The surface this binder covered lay on the molybdopterin synthase sulfur carrier subunit from Burkholderia. It combined exposed strands, a short helix and a largely nonpolar C-terminal tail, with charged side chains around the rim.

The target sequence was: MTITVQIPTIMRSLTRDQKYVETDGQTVIEAIAHLERTYPGLQRRLVQSGQLHRFVNIYVNDDDIRFNGGLSARLRDGDTITILPAVAGG

The starting minibinder, 64 residues long, was: SLAEEVEKVIEKLAKIAEKYKGSPRVRRIIRNFKRGGVEEVISSGEMTAEEIVEEFKDFFEDEQ

Every structure and binding effect here was computed, not measured. Each mutant was built on the template, the best design up to that point, and compared with it. All changes were in the binder.

The first mutant was p.Arg25Phe/p.Val41Ile. Arg25, in helix 2, had hydrogen-bonded to target Gln6 and Thr82 and formed a salt bridge with target Asp62; Val41, in helix 3, had touched target Phe55. It scored about level with the template, which was retained. Phe25 lay against target Tyr59 and Asp62, and Ile41 added target Ala86 and Val87, so new packing may have offset the lost polar bonds.

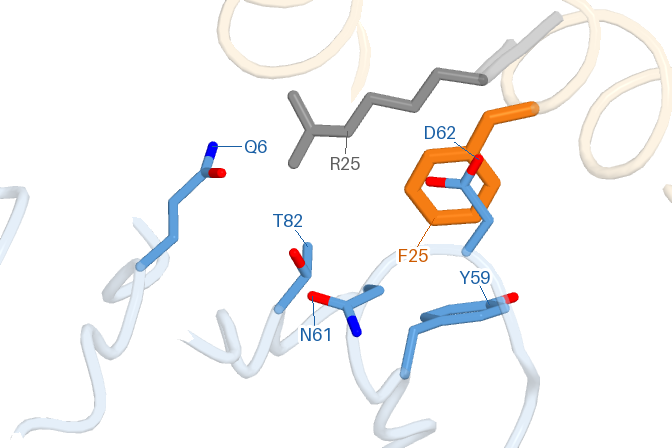
The p.Arg25Phe site, old side chain gray and new orange, with target Gln6, Tyr59, Asp62 and Thr82 in blue. In every panel, a dashed line is a polar contact in that particular model; the text follows the consensus of the predictions, so the two can differ.

Next came p.Phe33Tyr/p.Glu40Gln/p.Phe59Tyr. Loop residue Phe33 had contacted target Val87, Glu40 in helix 3 had paired with target Arg54, and Phe59 in helix 4 had covered target Thr82 and Leu84. The modelled interface deteriorated sharply. No reliable pose emerged, leaving the lost charge and added hydroxyls as possible causes.

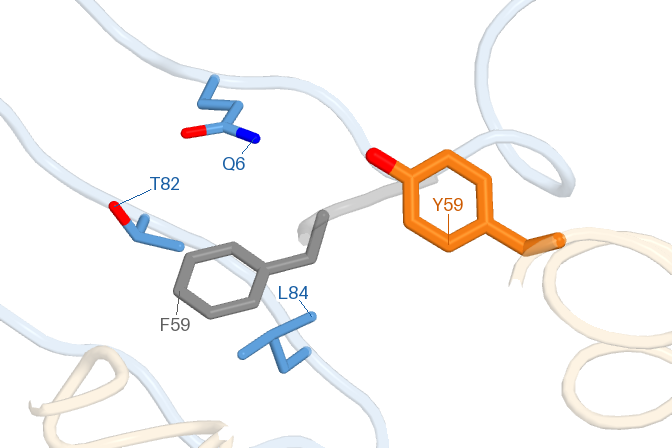
The p.Phe59Tyr change, overlaid on the template's pose, near target Gln6, Thr82 and Leu84.

In p.Val41Ile/p.Glu55Asp/p.Phe56Leu, isoleucine returned alongside changes in helix 4. Glu55 had hydrogen-bonded to the backbone of target Thr9 and Ile10, while Phe56 had rested on target Leu84, Pro85 and Val87. This mutant scored below the template. Its placement was uncertain, but the smaller side chains at 55 and 56 may have fallen short.

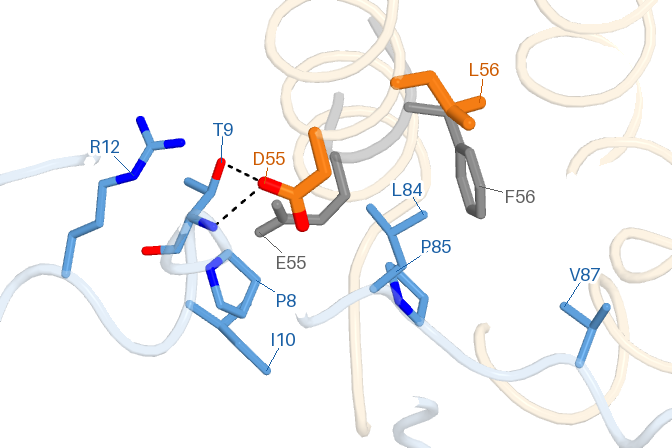
The p.Glu55Asp/p.Phe56Leu changes beside target Thr9, Ile10, Leu84, Pro85 and Val87.

The mutant p.Ile29Met/p.Glu55Ile/p.Asp58Trp replaced that same glutamate, along with Ile29 in helix 2, which had touched target Tyr59 and Leu84, and Asp58 in helix 4, which had bridged target Arg12 and Lys19. It was predicted to diminish binding greatly. It could not be placed reliably, though neither isoleucine nor tryptophan could have reproduced a carboxylate's bonds.

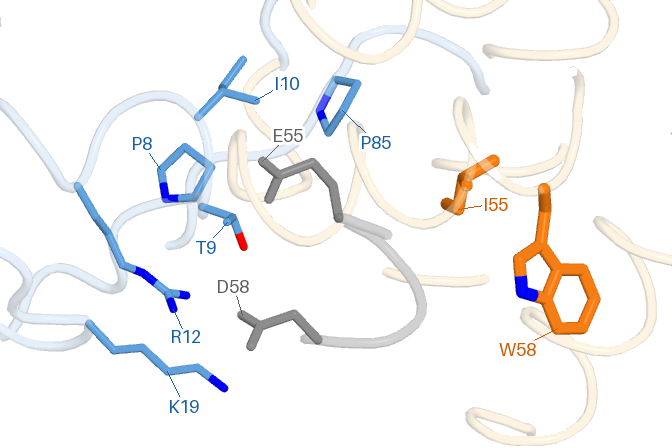
The p.Glu55Ile/p.Asp58Trp changes, overlaid on the template's pose, near target Thr9, Ile10, Arg12 and Lys19.

With p.Ile29Val/p.Glu46Phe, Ile29 changed again, together with a loop glutamate that had leaned on target Phe55. The modelled interface deteriorated. Phe46 added target His53, but Val29 no longer reached target Leu84, and binder Asp58 lost its backbone hydrogen bond to target Lys19. Those losses perhaps outweighed the gain.

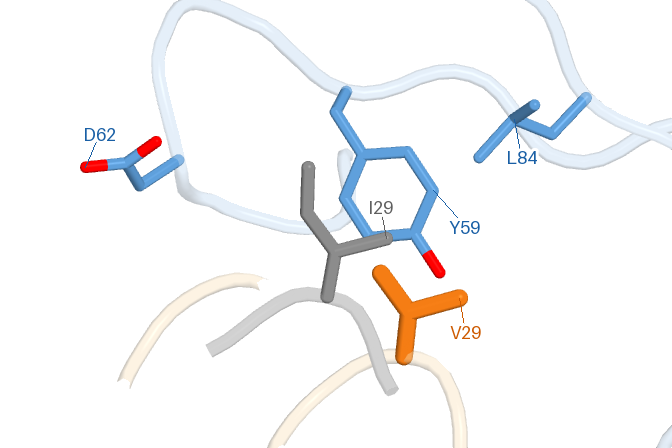
The p.Ile29Val change beside target Tyr59, Asp62 and Leu84.

Then p.Phe33Leu/p.Glu55Asp altered the ring on target Val87 and the glutamate at target Thr9 and Ile10. It scored below the template. Leu33 kept its contact, whereas Asp55 let go of target Ile10, plausibly because aspartate is a carbon shorter. Binder Arg25 also lost its hydrogen bonds to target Gln6 and Thr82.

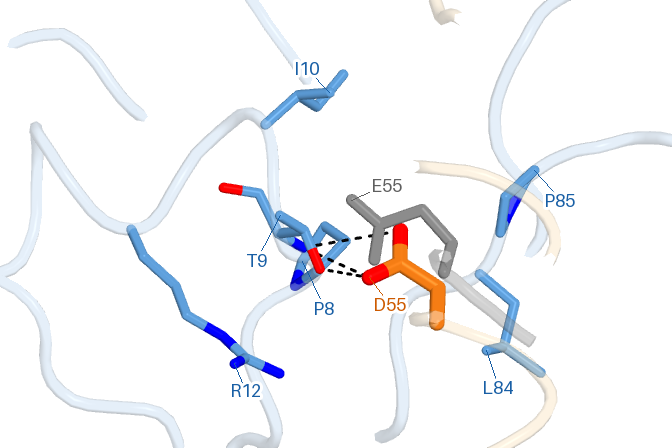
The p.Glu55Asp change among target Pro8, Thr9, Ile10 and Pro85.

The pair p.Glu46Lys/p.Asp62Leu fell in loops, where Glu46 had touched target Phe55 and the binder's own Asp62 had bonded to target Lys19 and Tyr20. Predicted binding diminished steeply, and no trustworthy pose was found. Removing acids and adding a lysine may have suited the target's basic rim poorly.

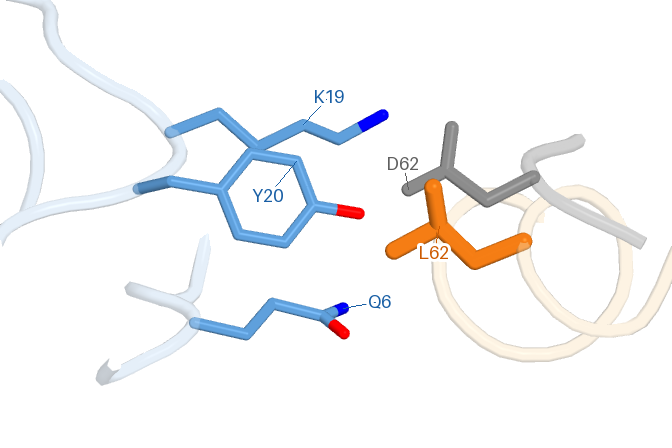
The binder's p.Asp62Leu change near target Gln6, Lys19 and Tyr20.

In p.Lys34Arg/p.Ser44Asn/p.Phe59Glu, loop residue Lys34 had bonded backbone to backbone with target Val87, Ser44 in helix 3 had met target Phe55, and Phe59 had covered target Thr82 and Leu84. The mutant scored far below the template. Its geometry was unresolved; a charge beside nonpolar target Leu84 was one possible cost.

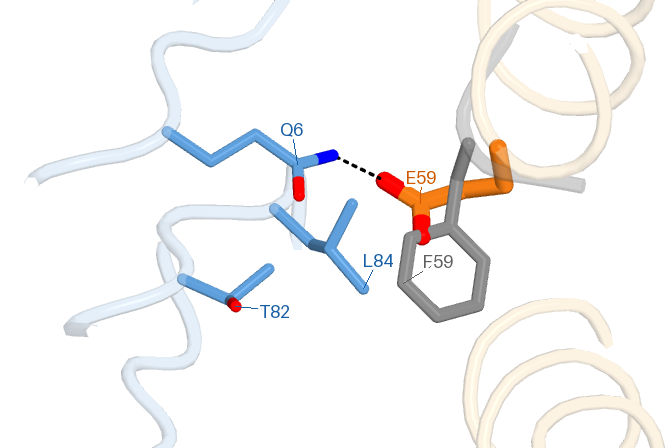
The p.Phe59Glu change beside target Gln6, Thr82 and Leu84.

Methionines came in with p.Val41Met/p.Asp62Met, replacing the valine on target Phe55 and the aspartate at target Lys19 and Tyr20. This was predicted to diminish binding. Without a dependable pose, the missing salt bridge remained only a suspect.

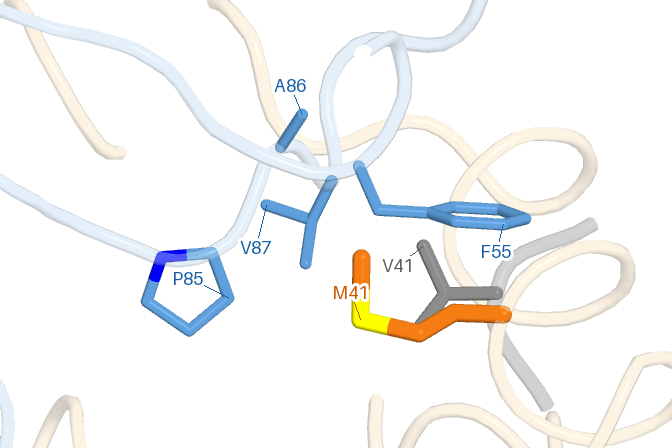
The p.Val41Met change near target Phe55, Pro85, Ala86 and Val87.

Alanines came in with p.Gly37Ala/p.Phe59Ala. Gly37, in helix 3, had only grazed target Ala86 and Val87, while Phe59 had lain over target Thr82 and Leu84. The modelled interface improved, and this mutant became the template. Ala37 settled against target Val87, Ala59 kept target Leu84 and made a backbone hydrogen bond to target Gln6, and binder Glu61 paired with target Lys19. Alanine may have steadied helix 3, or losing the ring may have let helix 4 sit closer.

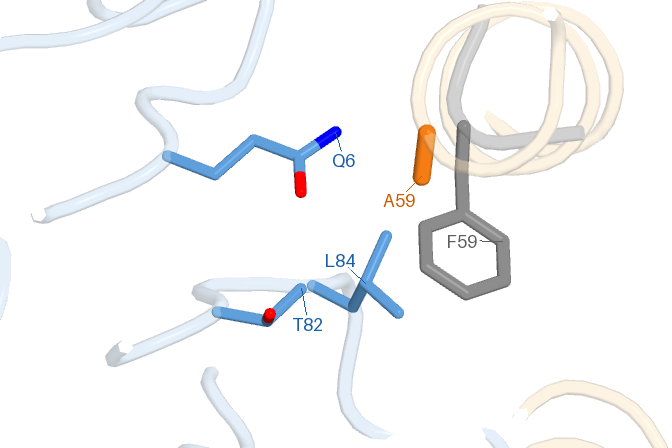
The p.Phe59Ala change beside target Gln6, Thr82 and Leu84.

The mutant p.Val38Met/p.Val41Trp/p.Asp58Glu changed the helix 3 valines facing target Val87 and Phe55, plus the aspartate bridging target Arg12 and Lys19. It scored far below the new template, with no clear binding position. Every replacement was larger, which suggested crowding.

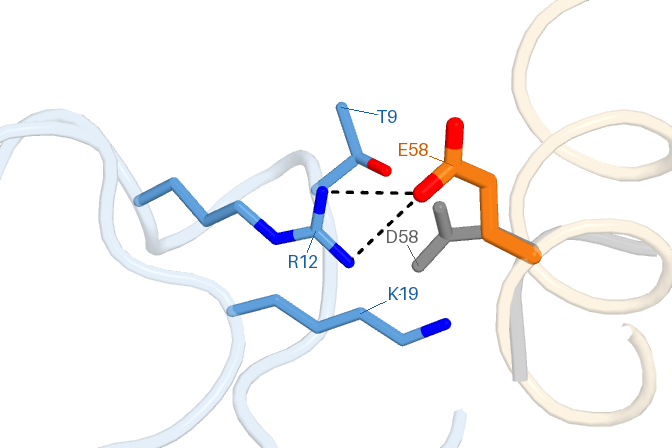
The p.Asp58Glu change near target Thr9, Arg12 and Lys19.

Next, p.Val41Ile/p.Glu55Asp revisited the valine on target Phe55 and the glutamate at target Thr9 and Ile10. The modelled interface deteriorated. Ile41 gained target Val87, and Asp55 kept its bonds to the target backbone but lost the one to the Thr9 side chain. Binder Lys34 also lost its backbone bond to target Val87, hinting that the tail had shifted.

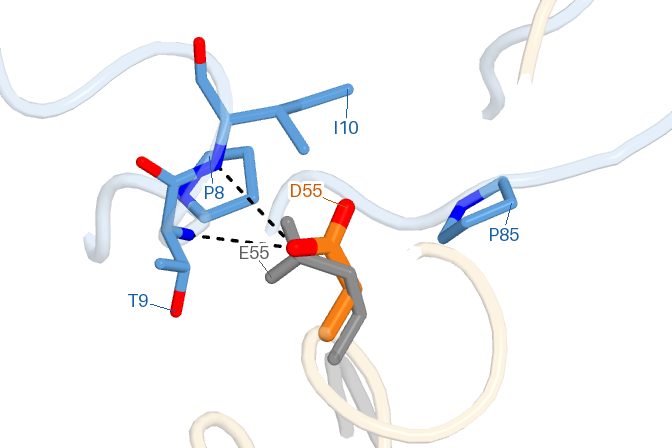
The p.Glu55Asp change facing target Pro8, Thr9, Ile10 and Pro85.

In p.Phe56Gly/p.Asp58Ser, the old residues had covered target Leu84, Pro85 and Val87 and paired with target Arg12 and Lys19, respectively. The changes were predicted to diminish binding severely. No pose was convincing, but lost packing, lost charge and a helix loosened by glycine could all have contributed.

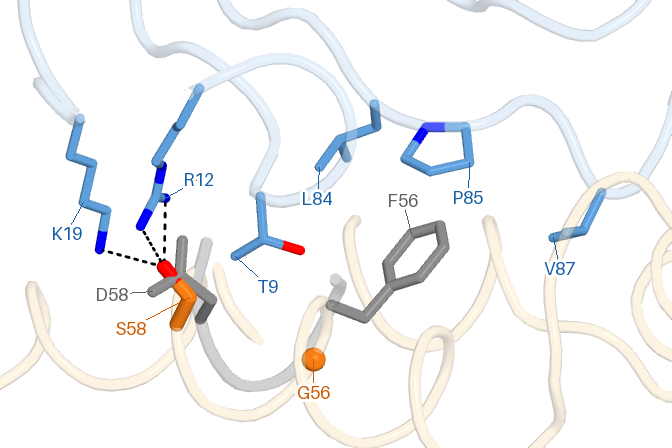
The p.Phe56Gly/p.Asp58Ser changes near target Arg12, Lys19, Leu84, Pro85 and Val87.

Then came p.Arg25Phe/p.Ile29Val/p.Phe33Leu. In this template, Arg25 had hydrogen-bonded to target Gln6 and Thr82, Ile29 had touched target Tyr59, and Phe33 had met target Val87. The combination was predicted to boost binding and became the template. Phe25 nestled against target Tyr59, Asp62 and Thr82, with a backbone hydrogen bond to that aspartate, while Val29 and Leu33 kept their predecessors' partners. Binder Asn32 gained a hydrogen bond to target Tyr59, and Ala37 reached target Ala88. Each change had appeared earlier in a mutant that brought no gain, so context probably mattered.

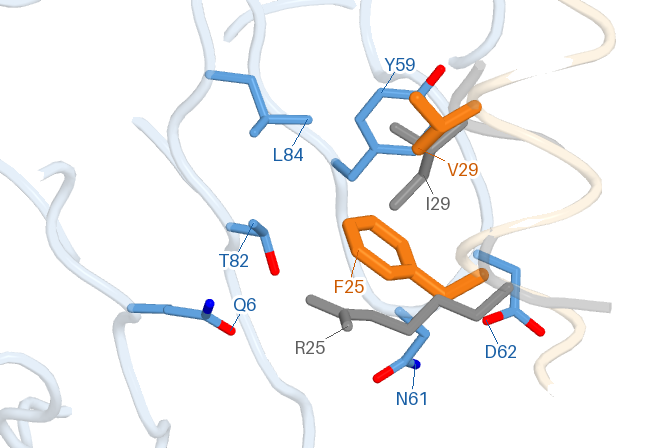
The p.Arg25Phe/p.Ile29Val changes beside target Tyr59, Asp62, Thr82 and Leu84.

The mutant p.Glu4Ala/p.Val41Ile/p.Glu55Asp combined a helix 1 position lacking any stable target contact with the familiar residues at target Phe55, Thr9 and Ile10. It scored below the template. Ala4 made no lasting contact, Ile41 added target Ala86, and Asp55 still bonded to the target backbone. However, binder Phe25 and Asn32 lost their hydrogen bonds, possibly through a shift of the whole binder.

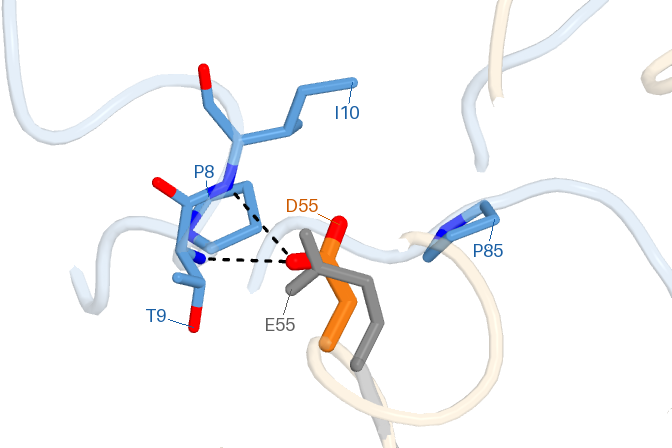
The p.Glu55Asp change with target Pro8, Thr9, Ile10 and Pro85.

With p.Glu40Ala/p.Glu55Asp, the glutamate paired with target Arg54 changed along with the one at target Thr9 and Ile10. The modelled interface deteriorated markedly. Ala40 merely brushed target Phe55, Asp55 lost target Ile10, and the hydrogen bonds of binder Phe25 and Asn32 vanished again. Losing the salt bridge probably compounded the shorter reach.

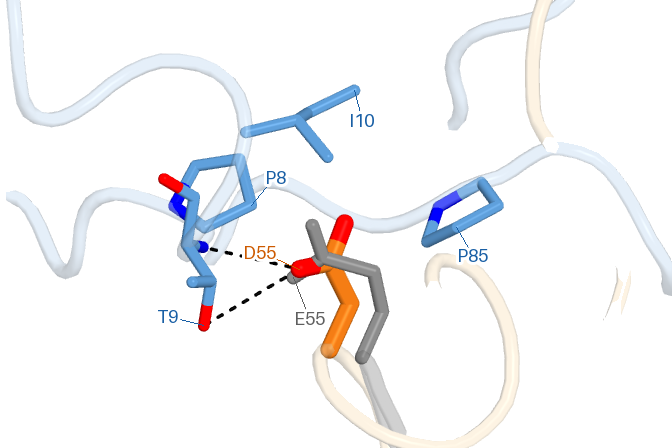
The p.Glu55Asp change beside target Pro8, Thr9, Ile10 and Pro85.

In p.Glu40Ala/p.Glu46Phe, the glutamates had contacted target Arg54 and Phe55, respectively. This mutant scored far below the template. Phe46 spread across target His53, Phe55 and Val56, but that apparently could not repay the missing salt bridge and the hydrogen bonds lost from binder Phe25 and Asn32.

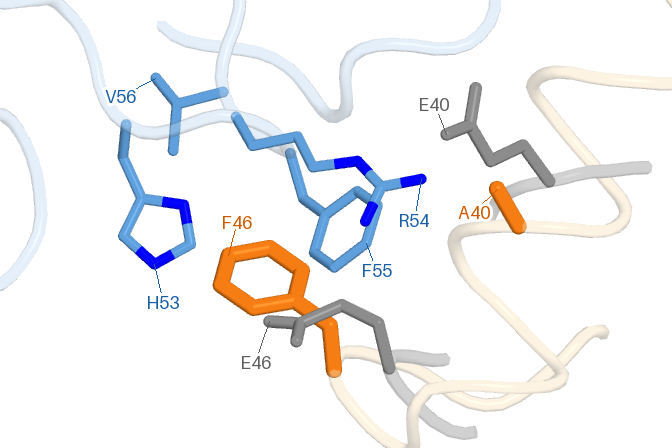
The p.Glu40Ala/p.Glu46Phe changes near target His53, Arg54, Phe55 and Val56.

The pair p.Val41Ile/p.Glu55Asp was also tried on this template, where the old residues still met target Phe55, Thr9 and Ile10. It was predicted to diminish binding greatly. Ile41 added target Pro85 and Ala86, while Asp55 kept its bonds to the backbone of target Thr9 and Ile10 but no longer packed against them. Binder Phe25 and Asn32 again lost their hydrogen bonds. The contacts did not explain why the drop was larger than with p.Glu4Ala included.

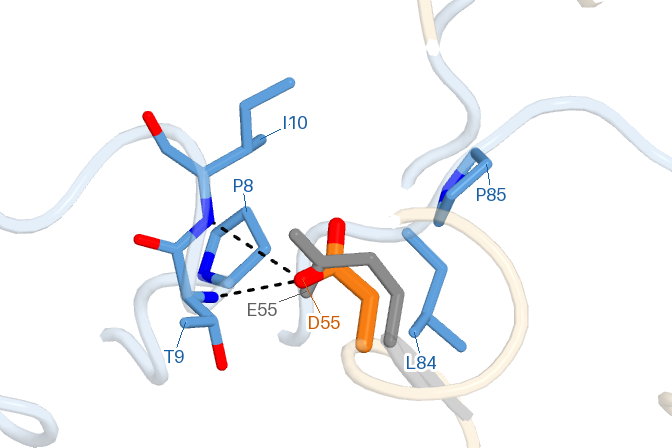
The p.Glu55Asp change among target Pro8, Thr9, Ile10, Leu84 and Pro85.

The best design overall therefore carried p.Arg25Phe/p.Ile29Val/p.Phe33Leu/p.Gly37Ala/p.Phe59Ala. It scored far above the start, and its interface was predicted with confidence.

Its sequence was: SLAEEVEKVIEKLAKIAEKYKGSPFVRRVIRNLKRGAVEEVISSGEMTAEEIVEEFKDAFEDEQ

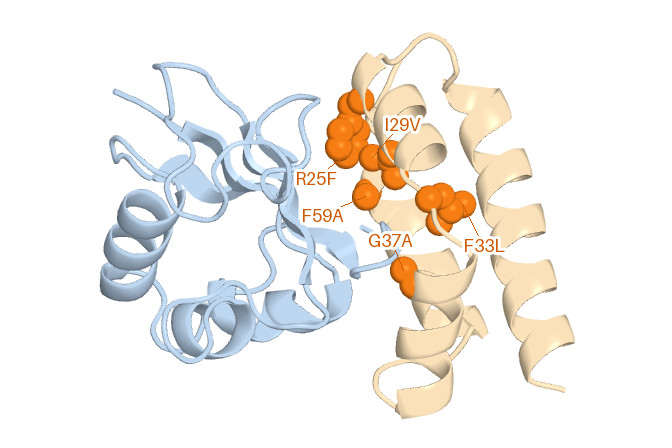
The whole final complex, target pale blue and binder pale orange, with side chains that differ from the start as orange spheres.

So what did this target want? The predictions favored a nonpolar center, with binder Phe56 on target Leu84, Pro85 and Val87, binder Leu33, Ala37 and Val38 around that valine, and the backbone of binder Lys34 bonded to it. Alongside, they favored Val41 on target Phe55, aromatic Phe25, compact Val29 and polar Asn32 at target Tyr59, and a small residue at binder position 59.

Around the rim, they mostly favored acids: Glu40 for target Arg54, Asp58 for target Arg12 and Lys19, binder Glu61 and Asp62 for that same lysine, and Glu55 reaching the backbone of target Thr9 and Ile10. They argued against shortening binder Glu55, removing the acids at 40, 46, 58 or 62, shrinking Phe56, or putting methionine or tryptophan at 41. Because the changes always came in groups, each of these preferences remained an inference.